The starting design is a nanobody modelled against a DUF4087 domain-containing protein from Alphaproteobacteria. All structures and binding outcomes here are computed, and none has been tested by experiment.

Target sequence: MKGALLAMAVGLLAATSAGAAENRCGWYVNPTPGNWYLTDRDGDWWMRSQGGMEAEGFDNAPAFDEKQYVKLQPNGYGYGCACLSVDTDAANGNITRIYSGKILPLSRCRNDKALKKPE

Starting nanobody: QVQLQESGGGLVQPGGSLRLSCAASGSISSIKFMGWYRQAPGKQREQVATILGSGSTQYADSVKGRFTISRDNAKNTVYLQMNSLKPEDTAVYYCNALILLDSGLMEMSWGQGTQVTVSS

Here is the predicted structure of the unmutated complex.
């Protein structure tokens, strides 16, 4: 493949671009079926909306940890604290791709004064 | 505890408009999430529109371009403007909210519903 070496050089330029994944940490919320969002210090970020958008790689989002989870409804649905590795569309407030994530202790979000109060 | 009260439902002809309101009352610091859902007879409840505390919105594909969700944070009220109504929009409409209480706790609450009937 003669062009593979040139494509690798172009690929390296793309790897140095502003396309690197973002690490975003905050309230990781699934309040009702099919609705998922992250609230961090910069605002609210949609991950999935029922009957609407869904981030690429949504299946890579972390499962809630029972010990680090606040249940909002008897049959599930609730929120936790997480860090996610993502791409975003800041103009629309969307997470466009999810690479990975992990659940944090609830205290990390509860004690974070930078997390904006919803208004 | 928080109570949600829907209003604005009724009977309307196809092509008509209605505006639903959902007012939240109680010791509310802020509303983090609010949504409109609907349930037609014999069908499962489905999401129509949602709005976050930031004002960011999402819509079901079936209502995009016809329905608009909005909120008035000073009144703790969310609205659903429904235009170009079709018989398929006939349902009981429910509001739902994730509310940050003055106590610092969060609470999920549902309204009792308001009937929308689109019929000639």
């Amino acid at each position: 493949m003669k062009g593979a070496l040139l494509a690798m050089a172009v690929g390296l330029l793309a790897a140095t671009s502003a396309g690197a994944a973002e690490n975003r940490c905050g309230w990781y919320v699934n309040p009702t079926p099919g609705n998922w969002y992250l609230t961090d210090r910069d605002g609210d970020w949609w991950m999935r909306s029922q009957g609407g958008m869904e981030a690429e790689g949504f299946d890579n989002a972390p499962a809630f940890d029972e010990k680090q989870y606040v249940k909002l409804q008897p049959n599930g649905y609730g929120y936790g604290c997480a860090c996610l590795s993502v791409d975003t569309d800041a103009a629309n407030g969307n997470i466009t791709r999810i690479y990975s994530g992990k659940i944090l202790p609830l205290s990390r979000c509860r004690n974070d004064k930078a997390l904006k109060k919803p208004e | 505890q928080v109570q949600l009260q829907e209003s604005g439902g009724g009977l309307v002809q196809p092509g008509g408009s209605l505006r639903l309101s959902c007012a939240a009352s109680g010791s509310i610091s802020s509303i983090k999430f609010m949504g409109w859902y609907r349930q037609a007879p014999g069908k499962q409840r489905e999401q129509v529109a949602t709005i976050l505390g930031s004002g960011s919105t999402q819509y079901a594909d079936s209502v995009k371009g016809r329905f608009t969700i909005s909120r008035d944070n000073a009144k703790n009220t969310v609205y659903l403007q429904m235009n170009s109504l079709k018989p398929e929009d006939t349902a009981v409409y429910y509001c739902n909210a994730l509310i940050l209480l003055d106590s610092g706790l969060m609470e999920m609450s549902w309204g009792q519903g308001t009937q929308v009937t689109v019929s000639s």

Residues are numbered sequentially along each chain, without an antibody numbering scheme. The nanobody's CDR2 lies across target strands, with Leu52 against the target's Tyr37, Asp44 and Trp46, and Ser54, Ser56 and Gln58 supplying hydrogen bonds. In CDR1, Phe33 rests on the target's Pro31, Asn35, Tyr37 and Trp46. CDR3 reaches the target's Leu72, Gln73 and Tyr79, while framework residues Tyr37, Gln47 and Asp61 hydrogen-bond to target loops. This design is the first baseline. Mutations are always in the nanobody, and carry forward only when a design becomes the new baseline.

With Lys32Tyr in CDR1, predicted affinity falls. The lysine only grazes the target's Tyr37 and Pro118, whereas the tyrosine settles against Pro118. Aromatic rings often pair well with proline, so this contact does not explain the loss.

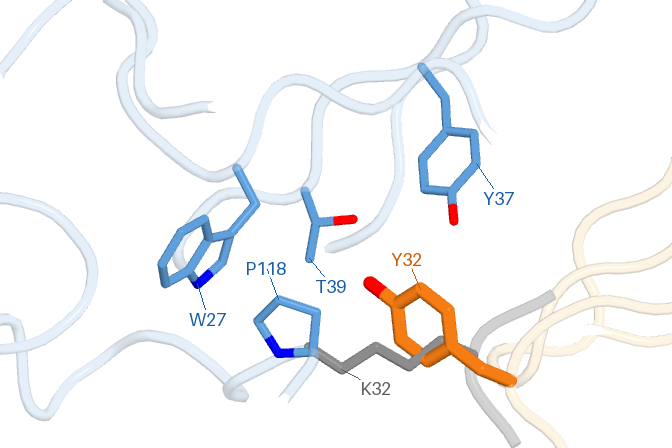
Lys32Tyr near the target's Tyr37 and Pro118, with the old side chain gray, the new one orange and target residues blue. Throughout, dashed lines are the polar contacts of just the one model drawn; the text follows the consensus of the predictions, so the two can differ.

Lys32Met leaves computed binding about the same. Methionine is as flexible as lysine but uncharged, and here it merely brushes the target's Tyr37. One marginal contact replaces another, and the baseline stays.

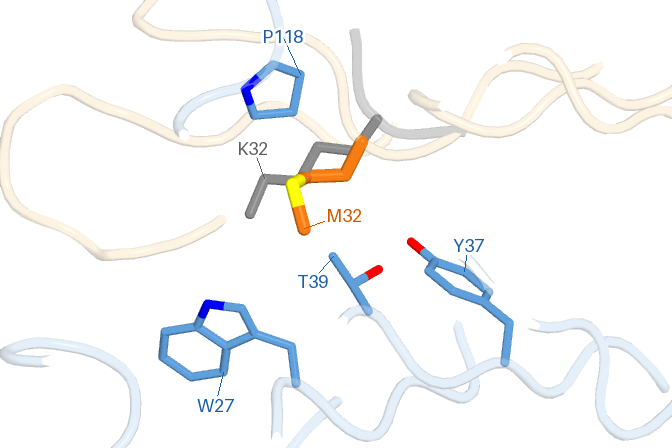
Lys32Met near the target's Tyr37 and Pro118.

Ser29Asn, also in CDR1, is predicted to weaken binding. Neither side chain keeps a lasting contact with the target, so the interface offers no direct explanation.

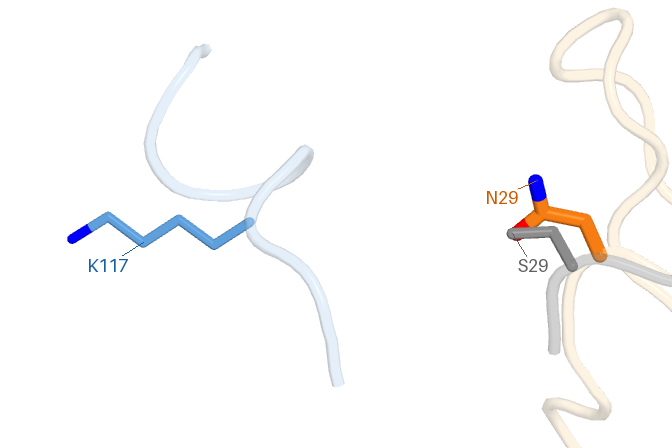
Ser29Asn with the target's Lys117.

The design carrying Met106Tyr in CDR3 is predicted to bind more tightly. Methionine leans on the target's Tyr79, while tyrosine lies against Leu72 and the C-terminal Glu119. A broad ring with a polar tip plausibly suits this mix of greasy and polar surface. The gain comes even though the nanobody's Phe33 trades target Trp46 for Thr32 and the framework loses hydrogen bonds to the target's Thr32 and Ser49. Tyr106 joins the baseline.

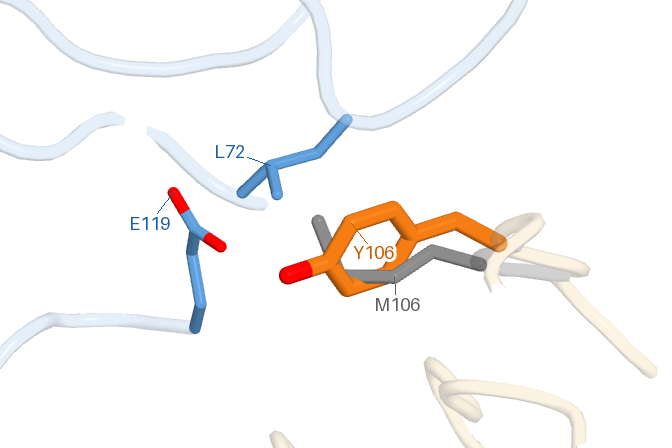
Met106Tyr beside the target's Leu72 and Glu119, with the old binder laid onto the new pose.

When Leu52Gly in CDR2 is combined with Tyr106Arg, computed binding goes down sharply. The complex cannot be modelled reliably, so the new contacts are unknown. Glycine removes the side chain that covers the target's Tyr37, Asp44 and Trp46, and arginine replaces the ring beside Leu72 with a charged group. Either could contribute.

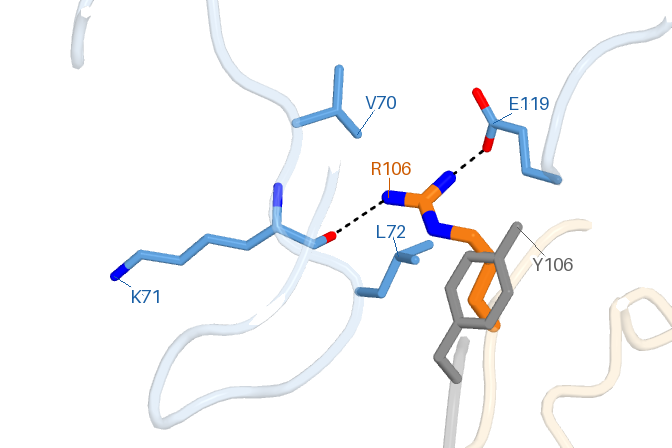
Tyr106Arg near the target's Leu72 and Glu119.

Leu52Phe on its own is predicted to weaken binding greatly, again without a trustworthy placement on the target. Phenylalanine is still hydrophobic, but longer and flatter than leucine. The patch formed by the target's Tyr37, Asp44 and Trp46 therefore seems to select for shape as well as greasiness.

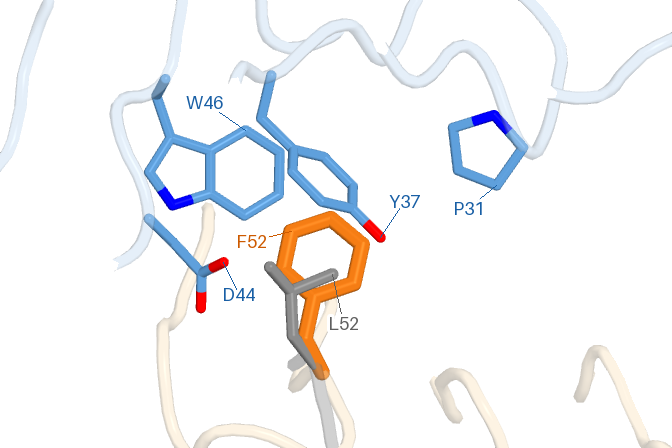
Leu52Phe among the target's Tyr37, Asp44 and Trp46, with the variant laid onto the earlier design's pose.

Lys32Met is now made with Tyr106 present, and predicted affinity rises steeply. In this baseline, the lysine touches the target's Glu119 and hydrogen-bonds to its backbone. Methionine instead nestles against Leu72 and Pro118, nonpolar partners well suited to it. Tyr106 lets go of Glu119, but the nanobody's Leu98 reaches target Pro31, and its Gln47 regains hydrogen bonds to target Ser49 and Gln50.

The same mutation made no difference earlier, so its value depends on the background. Tyr106 may set up a hydrophobic cluster around the target's Leu72 that methionine completes. Met32 is carried forward.

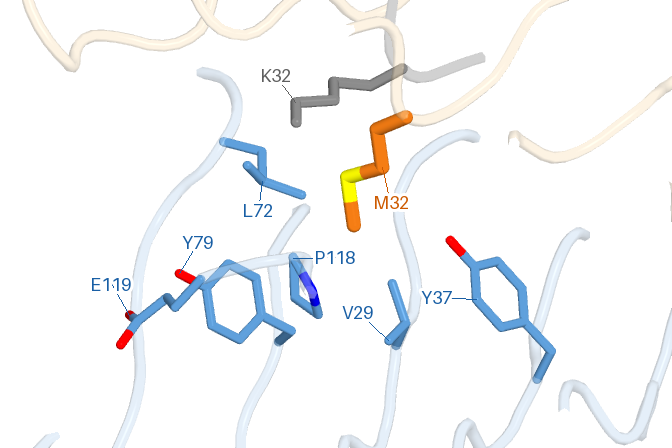
Lys32Met with the target's Leu72, Pro118 and Glu119.

Pairing Phe33Leu with Leu52Asp gives a design predicted to bind far more weakly. No dependable pose emerges. Leucine offers less surface than the ring that meets the target's Pro31, Thr32 and Asn35, and aspartate would bring a negative charge close to the target's Asp44. Repulsion is a reasonable suspect, though the pair does not isolate it.

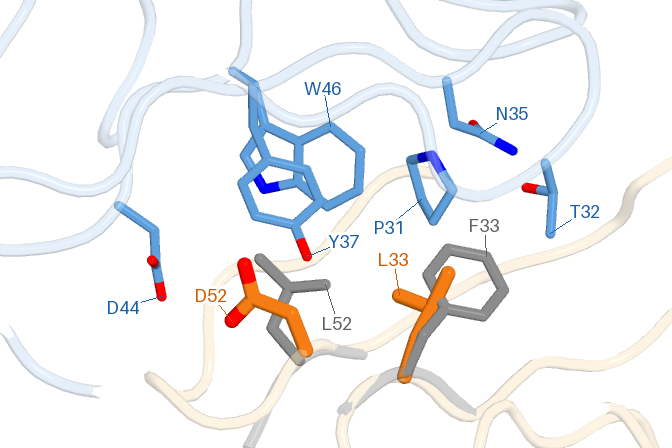
Phe33Leu and Leu52Asp near the target's Pro31, Asn35, Asp44 and Trp46, with the variant laid onto the earlier design's pose.

For Phe33Ser together with Gln58Trp in CDR2, predicted affinity falls a long way. The binding mode is too uncertain to read contacts from. Serine would give up most of the bulk facing the target's Pro31, while tryptophan would replace a slim amide that fits against target Trp46 and Ser49 and hydrogen-bonds to Asn94. Their separate effects are unknown.

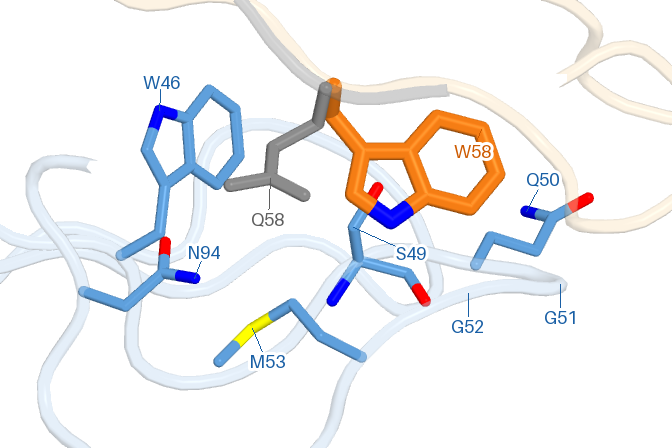
Gln58Trp near the target's Trp46, Ser49 and Asn94, with the variant laid onto the earlier design's pose.

Phe33Met with Met108Asn in CDR3 is predicted to strengthen binding. Met33 keeps the ring's contacts with the target's Pro31 and Asn35 but drops Thr32. Where Met108 simply touches the target's Gln73, Asn108 adds a hydrogen bond, a natural match between amides. The nanobody's Leu98 also reaches Gln73, and its Gln58 takes over from Gln47 in bonding to target Ser49. Neither mutation can be credited alone, and both enter the baseline.

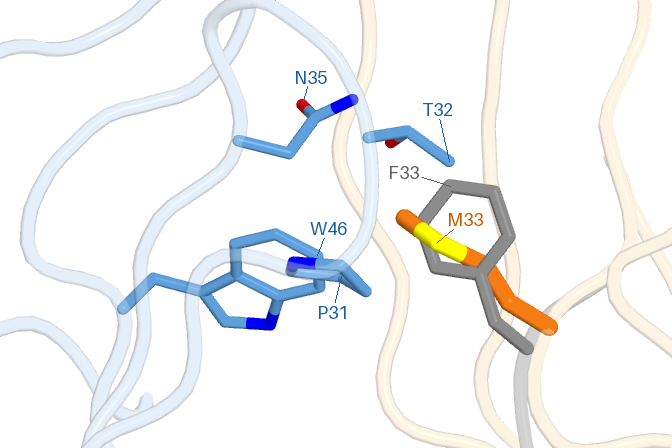
Phe33Met near the target's Pro31, Thr32 and Asn35.

After Leu98Tyr in CDR3, computed binding goes down by a wide margin. Leucine fits among the target's Pro31, Leu72 and Gln73, but tyrosine retains only Leu72. Its neighbours suffer too: Met33 leaves target Asn35, Tyr106 loses a hydrogen bond to the backbone of target Pro118, and Asn108 loses its bond to Gln73. The larger ring probably crowds this junction.

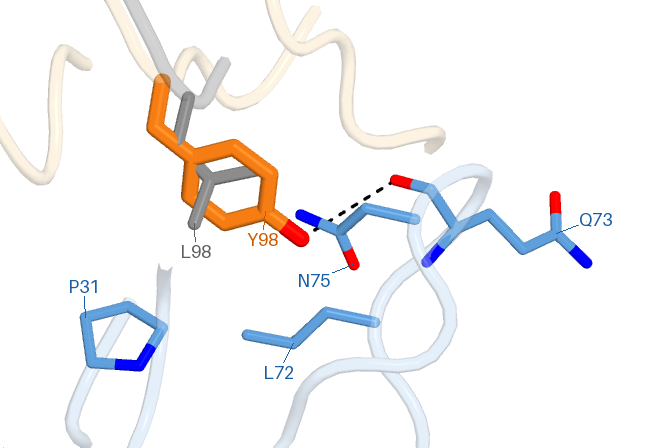
Leu98Tyr among the target's Pro31, Leu72 and Gln73.

The design with Met32Tyr and Met33Tyr is predicted to bind much more weakly. Tyr32 keeps methionine's contacts with the target's Leu72, Pro118 and Glu119, and adds hydrogen bonds to target Tyr37 and the Pro118 backbone. Tyr33 bonds to target Asn35 and shifts from Pro31 to Thr32. Meanwhile, the nanobody's Leu98 also loses Pro31, and its Ser56 loses target Asp44. The new hydrogen bonds may not repay the disturbed packing.

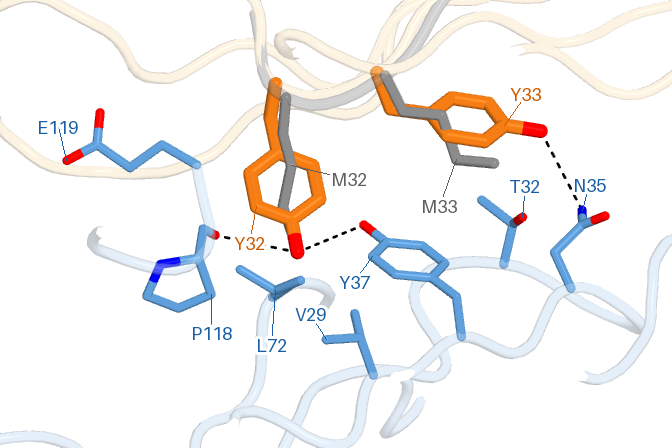
Met32Tyr and Met33Tyr with the target's Thr32, Asn35, Tyr37 and Pro118.

Combining Leu52Phe with Ser56Gly in CDR2 makes predicted affinity fall sharply. Phe52 still meets the target's Tyr37 and Trp46 but no longer Asp44. Glycine gives up serine's hydrogen bond to Trp46 and only skims Asp44. The nanobody shifts, rearranging its framework hydrogen bonds and pulling Met33 off target Asn35. Phe52 alone was already unfavorable in an earlier baseline, so the glycine's share is unclear.

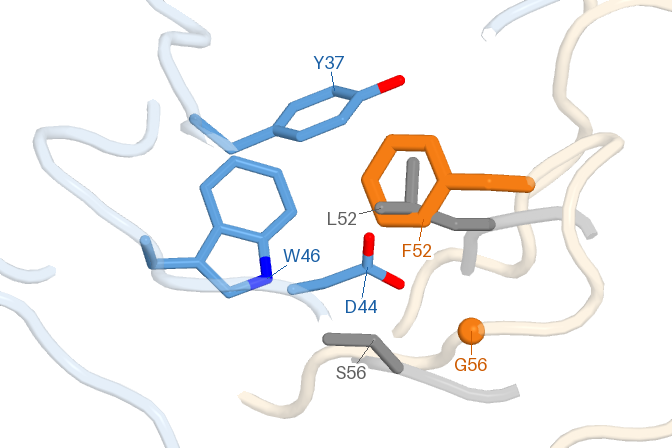
Leu52Phe and Ser56Gly beside the target's Tyr37, Asp44 and Trp46.

Thr57Ala in CDR2 has essentially no effect on predicted affinity. Both residues make only glancing contact with the target's Trp46, suggesting that this side chain matters little to the interface. Elsewhere, Met33 gains Trp46 while Ser56 loses target Asp44. The baseline keeps threonine.

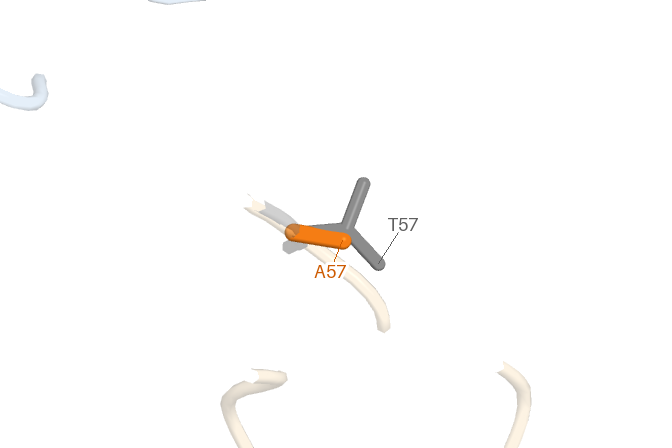
Thr57Ala, with no target residue close enough to be drawn.

With Tyr59Arg in CDR2 and Tyr106Arg, computed binding holds roughly steady. Position 59 stays on the fringe of the target's Ser49 and Gly52. Arg106 keeps contact with target Leu72 and exchanges tyrosine's bond to the Pro118 backbone for a salt bridge with Glu119, while Met32 loses both Pro118 and Glu119. These changes may cancel, and the pair is not kept. Arginine's acceptability here also points to Leu52Gly as the likelier cause of the earlier drop, although the baseline differs.

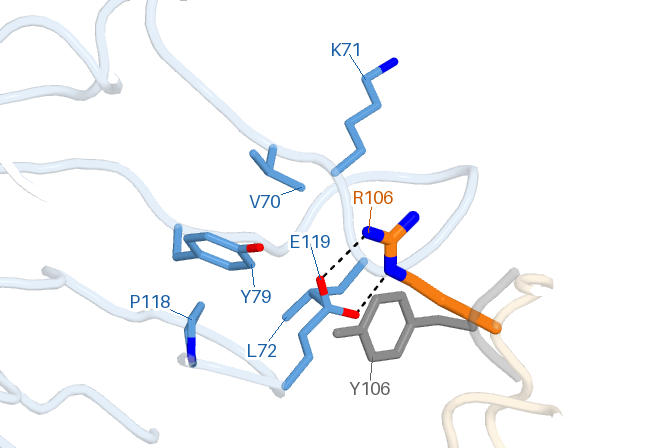
Tyr106Arg with the target's Leu72, Pro118 and Glu119.

Ser56Tyr plus Tyr106Phe is predicted to weaken binding substantially. Tyr56 abandons the target's Asp44 and Trp46 for Asn92, Gly93 and a hydrogen bond to the Ala90 backbone. Phe106, lacking a hydroxyl, loses the bond to target Pro118 and lies against that residue and Tyr79 instead of Leu72. The nanobody moves, and although its framework Tyr37 gains hydrogen bonds, Met32 loses the target's Leu72, Pro118 and Glu119. Either mutation could drive the shift.

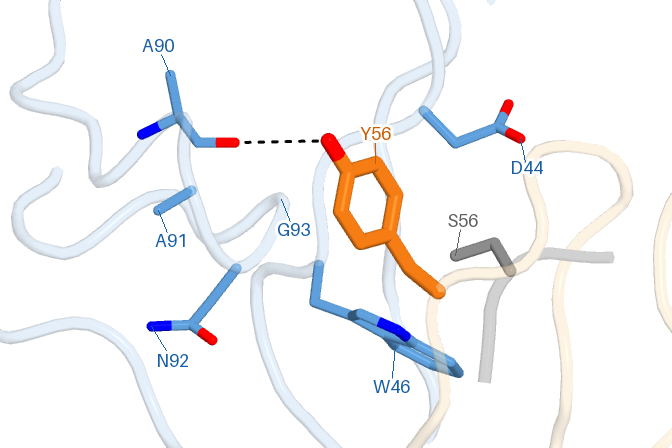
Ser56Tyr near the target's Asp44, Trp46, Ala90, Asn92 and Gly93.

The best design overall carries Lys32Met, Phe33Met, Met106Tyr and Met108Asn. It is predicted to bind far more tightly than the starting nanobody, and its interface is modelled with confidence.

Final nanobody: QVQLQESGGGLVQPGGSLRLSCAASGSISSIMMMGWYRQAPGKQREQVATILGSGSTQYADSVKGRFTISRDNAKNTVYLQMNSLKPEDTAVYYCNALILLDSGLYENSWGQGTQVTVSS

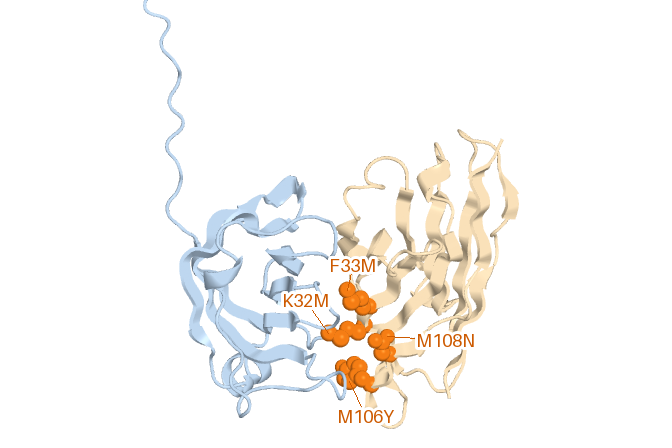
The whole final complex, with the target pale blue, the binder pale orange and side chains that differ from the start as orange spheres.

Against this target, the predictions favor keeping the CDR2 core. Leucine at nanobody position 52 fits the target's Tyr37, Asp44 and Trp46. Around it, small or slim polar residues carry the contacts: Thr50 and Ser56 at target Trp46, Ser54 at Asp44, and Gln58 at Ser49 and Asn94. Framework Gln47 and Asp61 hold the target's Asn35, Gln50 and Gly51.

Around the target's Leu72 and C-terminus, the predictions favor a hydrophobic cluster: flexible Met32, compact Leu98 and a long side chain with a polar tip at 106, with tyrosine the best supported. Met33 against target Pro31 and Asn108 bonding to target Gln73 are favored as a pair. The mutations tried at peripheral positions 29, 57 and 59 bring no predicted gain.

The clearest things to avoid are aromatic rings at 52 and 98, followed by tyrosine at 32. Glycine or aspartate at 52, replacing Ser56, and tryptophan at 58 also look unfavorable, though they appear only in combinations. Throughout, the predictions favor side chains that fit alongside their neighbours over larger ones that add contacts but displace others.